# Substitutions in an antibody Fv against a DUF448 domain-containing protein

Target, a DUF448 domain-containing protein from a Clostridiales bacterium: MKSNKQPTRTCIACKQQNDKKNLLRIVKTEDGAVLDKTGKSNGRGAYICNDIKCIEKCIKSKALNRAFSTNIQPNVYEKLKEDFLAGNNQ

Starting Fv, numbered sequentially along each chain: VH: EVQLVESGGGLIQPGGSLRLSCVVSGFSFPIYLMSWIRQAPGKGLEWVSVIFLRGPPNYADSVKGRFTISRDSSQNTLYLQMNSLRAEDTAVYYCARPFTSRGAWGQGTLVTVSS VL: DIQMTQSPSPLSASVGDRVTITCQASQDIGESLNWYQQKPGKAPKLLIHDASSRQAGVPSRFSGSGSGTDFTFTISSLQPEDIATYYCQQVGYLPLTFGGGTKVEIK

Structure prediction before any mutation:
Amino acid sequence: MKSNKQPTRTCIACKQQNDKKNLLRIVKTEDGAVLDKTGKSNGRGAYICNDIKCIEKCIKSKALNRAFSTNIQPNVYEKLKEDFLAGNNQ
Amino acid sequence: EVQLVESGGGLIQPGGSLRLSCVVSGFSFPIYLMSWIRQAPGKGLEWVSVIFLRGPPNYADSVKGRFTISRDSSQNTLYLQMNSLRAEDTAVYYCARPFTSRGAWGQGTLVTVSS
Amino acid sequence: DIQMTQSPSPLSASVGDRVTITCQASQDIGESLNWYQQKPGKAPKLLIHDASSRQAGVPSRFSGSGSGTDFTFTISSLQPEDIATYYCQQVGYLPLTFGGGTKVEIK
Repeated sequence: MKSNKQPTRTCIACKQQNDKKNLLRIVKTEDGAVLDKTGKSNGRGAYICNDIKCIEKCIKSKALNRAFSTNIQPNVYEKLKEDFLAGNNQ
Repeated sequence: EVQLVESGGGLIQPGGSLRLSCVVSGFSFPIYLMSWIRQAPGKGLEWVSVIFLRGPPNYADSVKGRFTISRDSSQNTLYLQMNSLRAEDTAVYYCARPFTSRGAWGQGTLVTVSS
Repeated sequence: DIQMTQSPSPLSASVGDRVTITCQASQDIGESLNWYQQKPGKAPKLLIHDASSRQAGVPSRFSGSGSGTDFTFTISSLQPEDIATYYCQQVGYLPLTFGGGTKVEIK
């Protein structure tokens, strides 16, 4: 009787809602932003689908700039793709 | 401009070890998102390994447990330690950066594993 | 692992012909696909990244298109210096697999 939709979050790239467990958390850091593999890192977080298309859209549209209300440097977006790859995409 | 120069290839017997080097220039420090790619004589390209800024490196199944990718940031150098070499490891080994704006490949270094 | 199926292999064409090479991924990789040219005895050279983005200095006769699973690489007017083997590579998921290659020859 458990609902898989609790809790939910919106992907910053595709704008679709999903269960939080199916999303990647990106946390703002002093030097930019990183994937938060623990889900417990301190700081402002944003969520994105675990899907290369959403990573690509985030990079192209600079979705983190809006999510964190600041200018996120281009090398942070390059590192985001690296973090996605490193996060065990088979 | 990014430039990659591999070295360390040679003739080695099965079971032996070699360490390949790739000296990197024109790229921001530290070295990350770099790969080793190999090509057996007359065959296609095969991805071998990748190193990340954060998180563990990753390997093709055919080399896991035998090959180790690493870097020395003070020397701008990427390494591939190859242990327990087999005849099927015979190939030209390239270092490469498959990123979007300045993709680059080295010239390759030949590793021959033969009795 | 994502399998990359590349066709045709080999391919023969005349100077001036339009050459089309296809690459199919076994699962959706978005636009995370590169195309490489390898001339005989040389290292591979990146021509197209992210499915359709041409590298600086690459002639405009080379182009790429596609997303998801089906990708196309085109040489609009084959030149003698384009004799090479062409490879696709997906760079969206580990392991970063290559297609089998397409050797382009002049008939």

All structures and binding changes here are computational predictions, not experimental observations.

## Step 1: heavy arginine 97 to lysine, light glycine 92 to arginine

Is this variant affinity-enhancing, affinity-reducing or neutral compared with the starting design, our first reference?

Prediction: strongly affinity-reducing. In the reference, heavy Arg97 in CDR-H3 forms a salt bridge with target Glu78, and light Gly92 in CDR-L3 grazes target Ile52, Phe84 and Leu85. The variant has no reliable placement on the target. Lysine keeps the charge, while arginine may crowd a hydrophobic patch, but neither substitution is isolated.

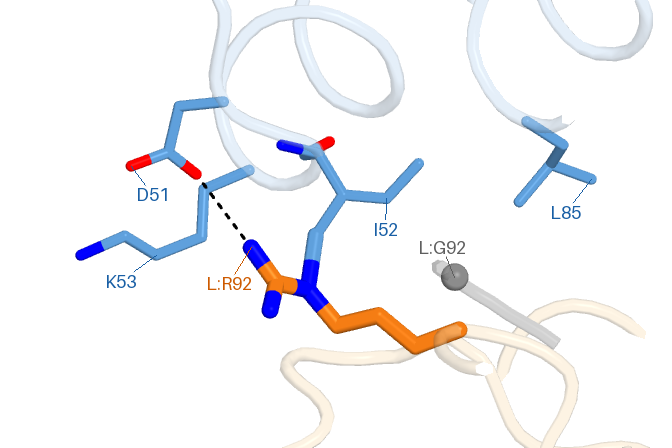
Light glycine 92 to arginine (old side chain gray, new orange) near target Asp51, Ile52, Lys53 and Leu85 (blue). Dashes in these pictures mark polar contacts in a single prediction; only those that persist from model to model count as bonds in the text.

## Step 2: heavy methionine 34 to valine

Would I regret ordering this, binding-wise?

Prediction: not really; binding is about unchanged. Neither side chain at this CDR-H1 position holds a steady target contact. Neighboring heavy Leu33 gains packing against target Glu78, without evident benefit, so the reference stays.

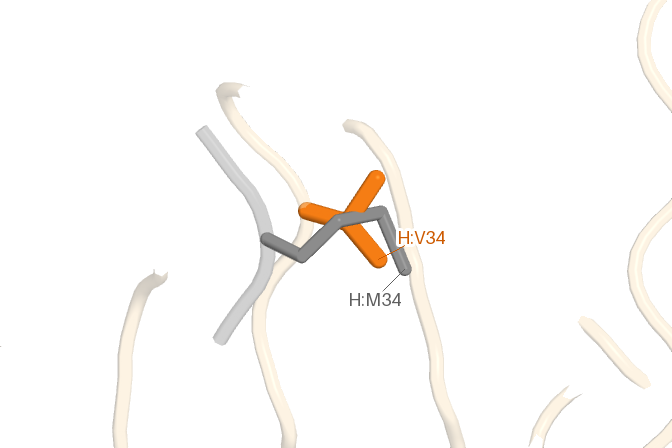
Heavy methionine 34 to valine, with no target residue near enough to draw.

## Step 3: heavy tyrosine 32 to histidine, light serine 32 to glutamate, light glycine 92 to valine

What's the likely effect of these substitutions?

Prediction: a large loss in binding. Heavy Tyr32 in CDR-H1 lies against target Glu78 and Glu82, while light Ser32 in CDR-L1 hydrogen-bonds to target Glu56 and Lys81. The variant's position is too uncertain to read contacts. Glutamate might repel target Glu56, and valine might crowd the space at light 92, but blame cannot be divided.

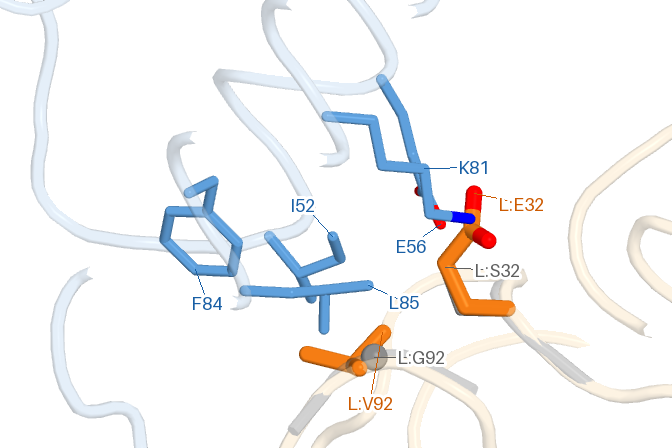
Light serine 32 to glutamate and glycine 92 to valine, overlaid on the reference pose near target Ile52, Glu56, Lys81, Phe84 and Leu85.

## Step 4: light glycine 30 to leucine, valine 91 to isoleucine, tyrosine 93 to threonine

Does this trio enhance affinity, reduce it or leave it alone?

Prediction: it reduces affinity sharply. Light Gly30 and Val91 only brush the target, but light Tyr93 in CDR-L3 rests on target Ile52 and Phe84 and hydrogen-bonds to the Ile52 backbone. No dependable complex emerges for the variant. Threonine probably lacks tyrosine's reach, though added bulk at the other positions could also matter.

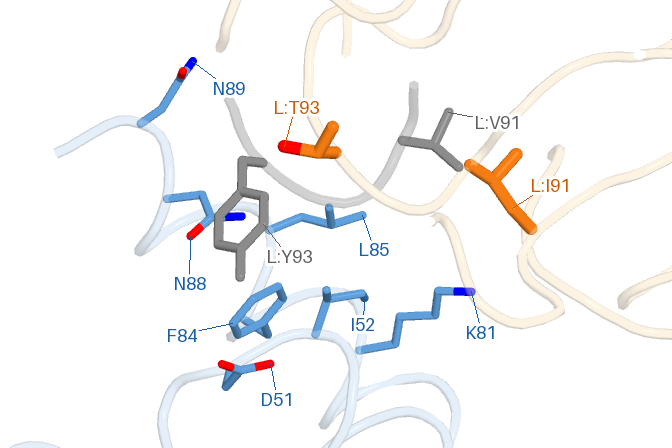
Light tyrosine 93 to threonine and valine 91 to isoleucine near target Ile52, Lys81, Phe84 and Leu85.

## Step 5: heavy leucine 33 to methionine

Is this an order I'd regret?

Prediction: no, binding improves. Leucine in CDR-H1 just skims target Glu82 and Leu85; methionine nestles against both and adds a backbone hydrogen bond to Glu82. Its longer, flexible side chain plausibly fits this helix better. Heavy Leu53 loses its bond to target Glu82, but salt bridges form from heavy Arg97 to that residue and from light Asp50 to target Lys81. This becomes the reference.

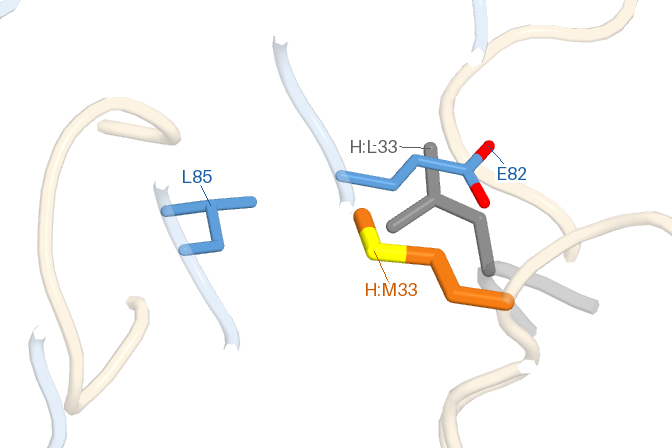
Heavy leucine 33 to methionine beside target Glu82 and Leu85.

## Step 6: heavy tyrosine 32 to glutamate, light glycine 92 to aspartate

How is this pair likely to affect binding?

Prediction: a large loss. Heavy Tyr32 now sits loosely by target Asn75, Glu78 and Glu82, and light Gly92 still borders the hydrophobic patch. The variant cannot be placed with confidence. One new acid would face other acids and the second would face nonpolar groups, so either could be responsible. The reference stands.

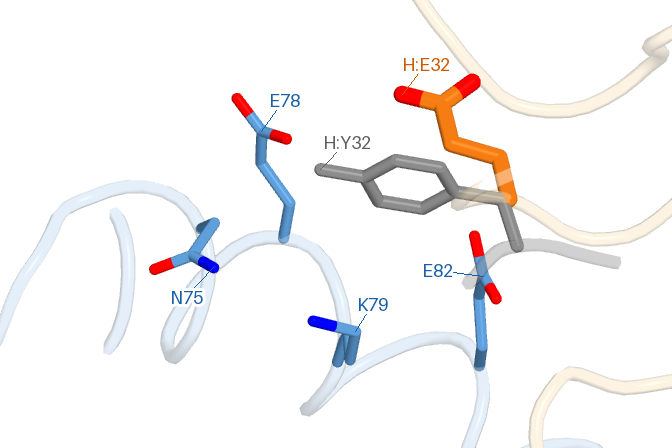
Heavy tyrosine 32 to glutamate, overlaid on the reference pose near target Asn75, Glu78, Lys79 and Glu82.

## Step 7: heavy leucine 53 to serine, asparagine 58 to lysine

Is this CDR-H2 variant affinity-enhancing, affinity-reducing or neutral?

Prediction: affinity-enhancing. Heavy Leu53 leans on target Lys79, whereas serine hydrogen-bonds to target Glu82 through both backbone and side chain. Heavy 58 trades a hydrogen bond to target Asn89 for glancing contact. Light Val91 gains a backbone bond to target Lys81, and the salt bridges from step 5 disappear. A hydroxyl suits a carboxylate, which may explain the gain, but credit belongs to the pair. Both enter the reference.

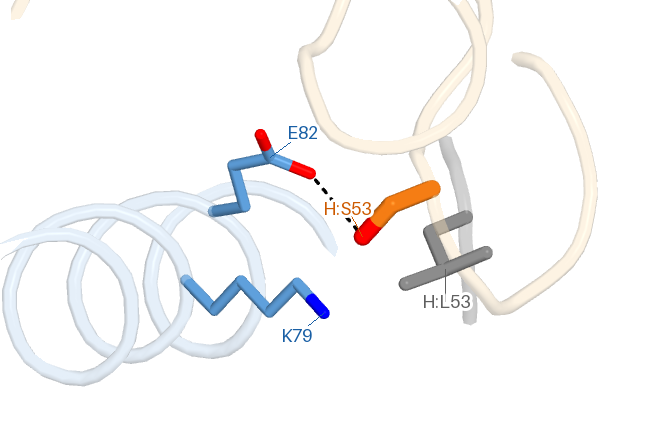
Heavy leucine 53 to serine beside target Lys79 and Glu82.

## Step 8: light leucine 94 to isoleucine

Would I be sorry to have ordered this?

Prediction: not really; binding barely moves. Leucine in CDR-L3 grazes target Leu85 and Asn89. Isoleucine meets Leu85 more firmly, while heavy Arg54 stops packing against target Lys79. An equally sized hydrophobic residue seems tolerated, and the reference keeps leucine.

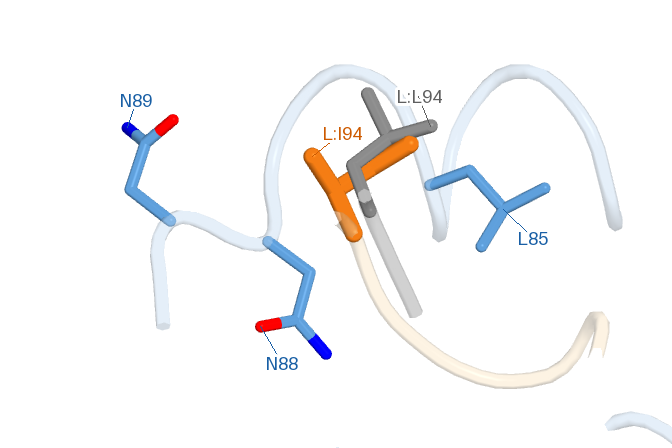
Light leucine 94 to isoleucine near target Leu85, Asn88 and Asn89.

## Step 9: light leucine 94 to phenylalanine

What's the likely effect of a ring here?

Prediction: a large loss in binding. Phenylalanine presses against target Leu85 and Asn89, and light Asp50 regains its salt bridge to target Lys81. However, heavy Phe52 and Ser53 both let go of target Glu82. The ring may shift the whole Fv, buying local contact at the cost of the heavy chain's hold.

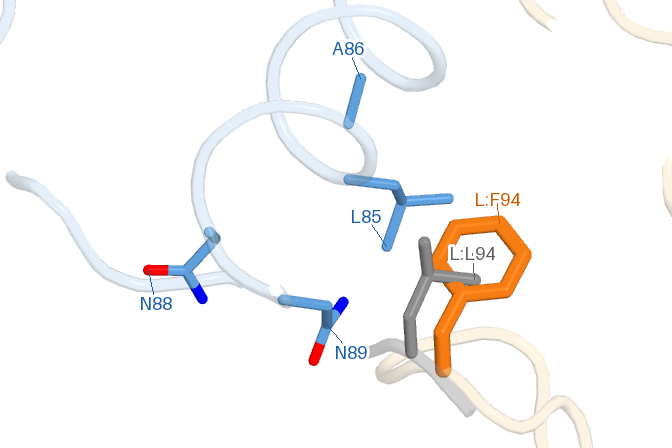
Light leucine 94 to phenylalanine near target Leu85, Ala86, Asn88 and Asn89.

## Step 10: light serine 32 to leucine

Should this be classed as enhancing, reducing or neutral for affinity?

Prediction: strongly affinity-reducing. Serine's hydrogen bonds to target Glu56 and Lys81 give way to nonpolar contact with target Ile52 and Glu56. Despite some gains elsewhere, heavy Phe52 and Ser53 again release target Glu82. A small polar residue apparently fits between these charges better than a bulky hydrophobic one.

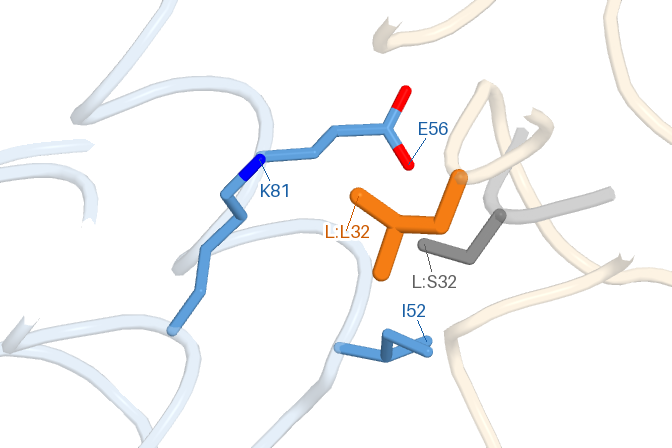
Light serine 32 to leucine among target Ile52, Glu56 and Lys81.

## Step 11: heavy glycine 55 to serine, heavy threonine 100 to phenylalanine, light isoleucine 29 to valine

Would I regret ordering these together?

Prediction: no, binding gets better. Heavy Ser55 in CDR-H2 hydrogen-bonds to target Lys37, where glycine has no lasting contact. Heavy Phe100 in CDR-H3 lies against target Glu78, as threonine does, and heavy Arg102 gains a salt bridge to that glutamate. Light 29 only brushes target Ile52 and Glu56 either way. The new polar contacts may be what helps, but no substitution is isolated. All three join the reference.

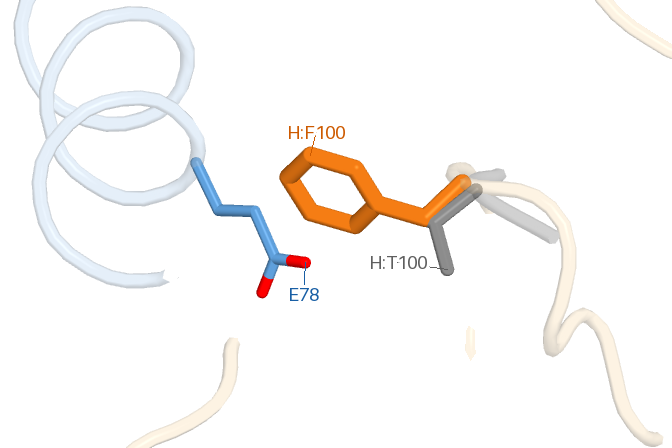
Heavy threonine 100 to phenylalanine beside target Glu78.

## Step 12: light leucine 96 to phenylalanine

What is this likely to do to binding?

Prediction: no real change. The CDR-L3 ring turns slight contact with target Leu85 into firm packing, and heavy Lys58 settles against target Ala86. Heavy Arg102 loses its salt bridge to target Glu78, and light Val91 its bond to target Lys81. These changes may cancel, and the reference stays.

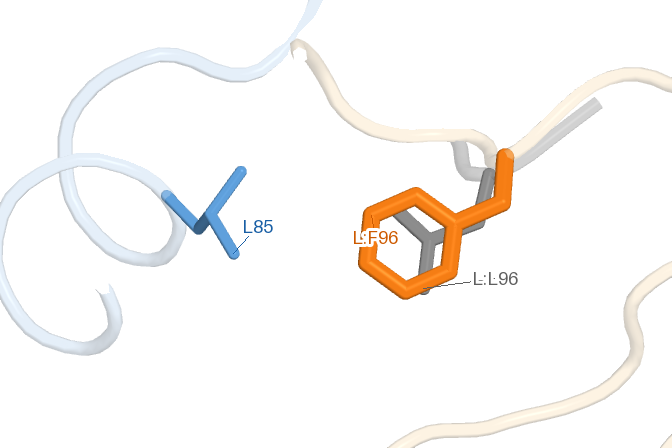
Light leucine 96 to phenylalanine beside target Leu85.

## Step 13: light serine 32 to tyrosine, aspartate 50 to serine

Is this pair affinity-enhancing, affinity-reducing or neutral?

Prediction: strongly affinity-reducing. Light Tyr32 lies against target Ile52, Glu56 and Lys81 without serine's hydrogen bonds. Light 50 in CDR-L2 loses its faint contact with target Lys81. Light Tyr93 also gives up target Phe84 and its bond to the Ile52 backbone. Step 10 makes bulk at light 32 the likelier cause, though light Ser50 may contribute.

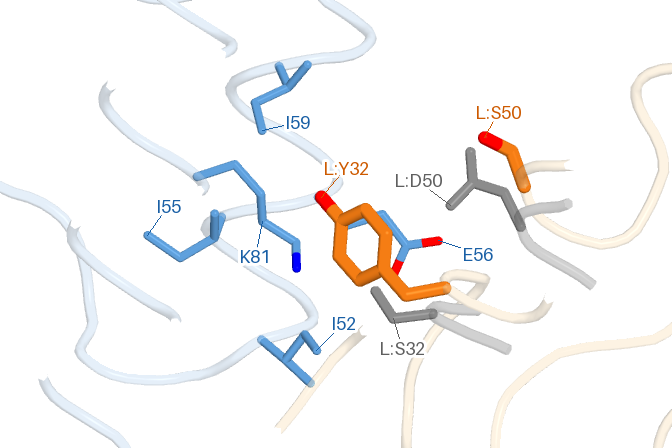
Light serine 32 to tyrosine and aspartate 50 to serine near target Ile52, Ile55, Glu56, Ile59 and Lys81.

## Step 14: heavy arginine 54 to aspartate, light glycine 30 to serine, light leucine 96 to phenylalanine

Is this a variant I'd regret ordering?

Prediction: probably; binding gets worse. Heavy Arg54 in CDR-H2 pairs with target Asp83, hydrogen-bonds to the target Ala33 backbone and lies along target Val34 and Lys79. Aspartate instead pairs with Lys79 but sits near the like charges of target Glu82 and Asp83. Light Ser30 gains a bond to target Glu56, while heavy Met33 loses its bond to target Glu82. Light Phe96, again meeting target Leu85, is neutral alone, so the charge reversal is a plausible but unproven cause.

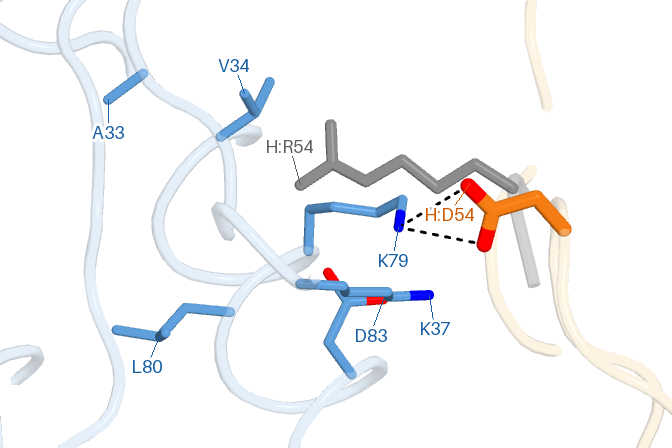
Heavy arginine 54 to aspartate near target Ala33, Val34, Lys79 and Asp83.

## Step 15: heavy phenylalanine 99 to valine

What's the likely effect of this substitution?

Prediction: no real change in binding. Phenylalanine in CDR-H3 rests on target Lys81 and Leu85, while valine keeps no steady contact. The contacts do not explain why this costs so little. The reference retains phenylalanine.

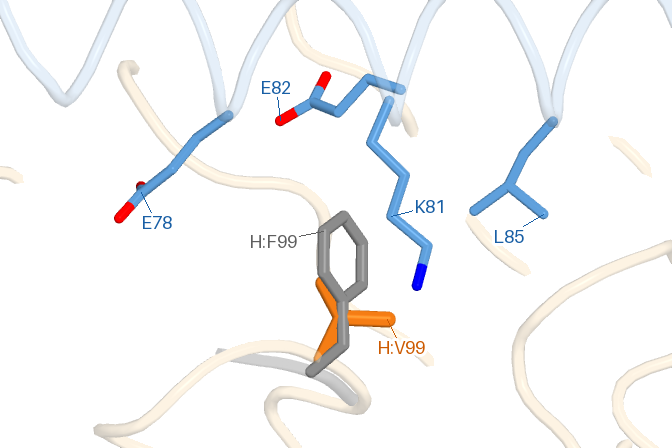
Heavy phenylalanine 99 to valine near target Glu78, Lys81, Glu82 and Leu85.

## What the target wants

The best design is the step 11 reference, which also carries the substitutions from steps 5 and 7. It is predicted to bind far better than the start, with a confidently modelled interface.

Its sequences: VH: EVQLVESGGGLIQPGGSLRLSCVVSGFSFPIYMMSWIRQAPGKGLEWVSVIFSRSPPKYADSVKGRFTISRDSSQNTLYLQMNSLRAEDTAVYYCARPFFSRGAWGQGTLVTVSS VL: DIQMTQSPSPLSASVGDRVTITCQASQDVGESLNWYQQKPGKAPKLLIHDASSRQAGVPSRFSGSGSGTDFTFTISSLQPEDIATYYCQQVGYLPLTFGGGTKVEIK

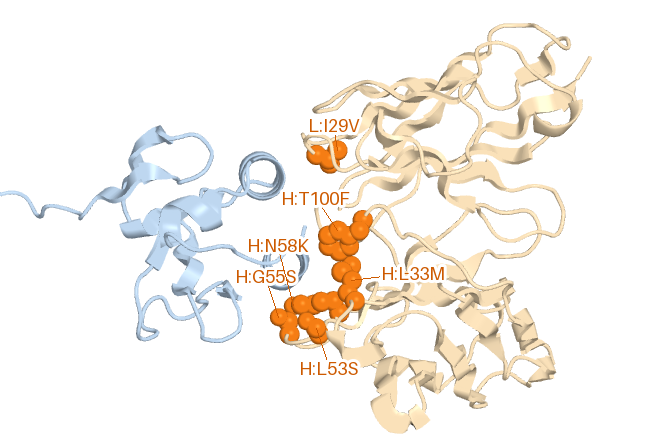
The final complex, with the target pale blue, the binder pale orange and side chains that differ from the start as orange spheres.

Along the target helix from Glu78 to Ala86, the predictions favor flexible, hydrophobic heavy Met33 and aromatic heavy Phe52 against Glu82 and Leu85, with small, polar heavy Ser53 bonding to Glu82. The favored design also offers positive charges, heavy Arg54 and Arg102, to target Asp83 and Glu78, plus heavy Phe100 against Glu78 and heavy Ser55 to target Lys37.

On the light chain, they favor a small hydroxyl at 32 between target Glu56 and Lys81, and an aliphatic residue at 94. Light Tyr93 over target Ile52 and Phe84 appears worth keeping, as do light Asp28 and Glu31, which pair with target Lys53 and Lys60 but are never varied.

The predictions disfavor bulk at light 32 and phenylalanine at light 94. Less certainly, since these changes only come in combinations, they argue against replacing light Gly92 or putting acids at heavy 32 and 54. Extra packing appears to offer little when it costs the hydrogen bonds to target Glu56, Lys81 and Glu82.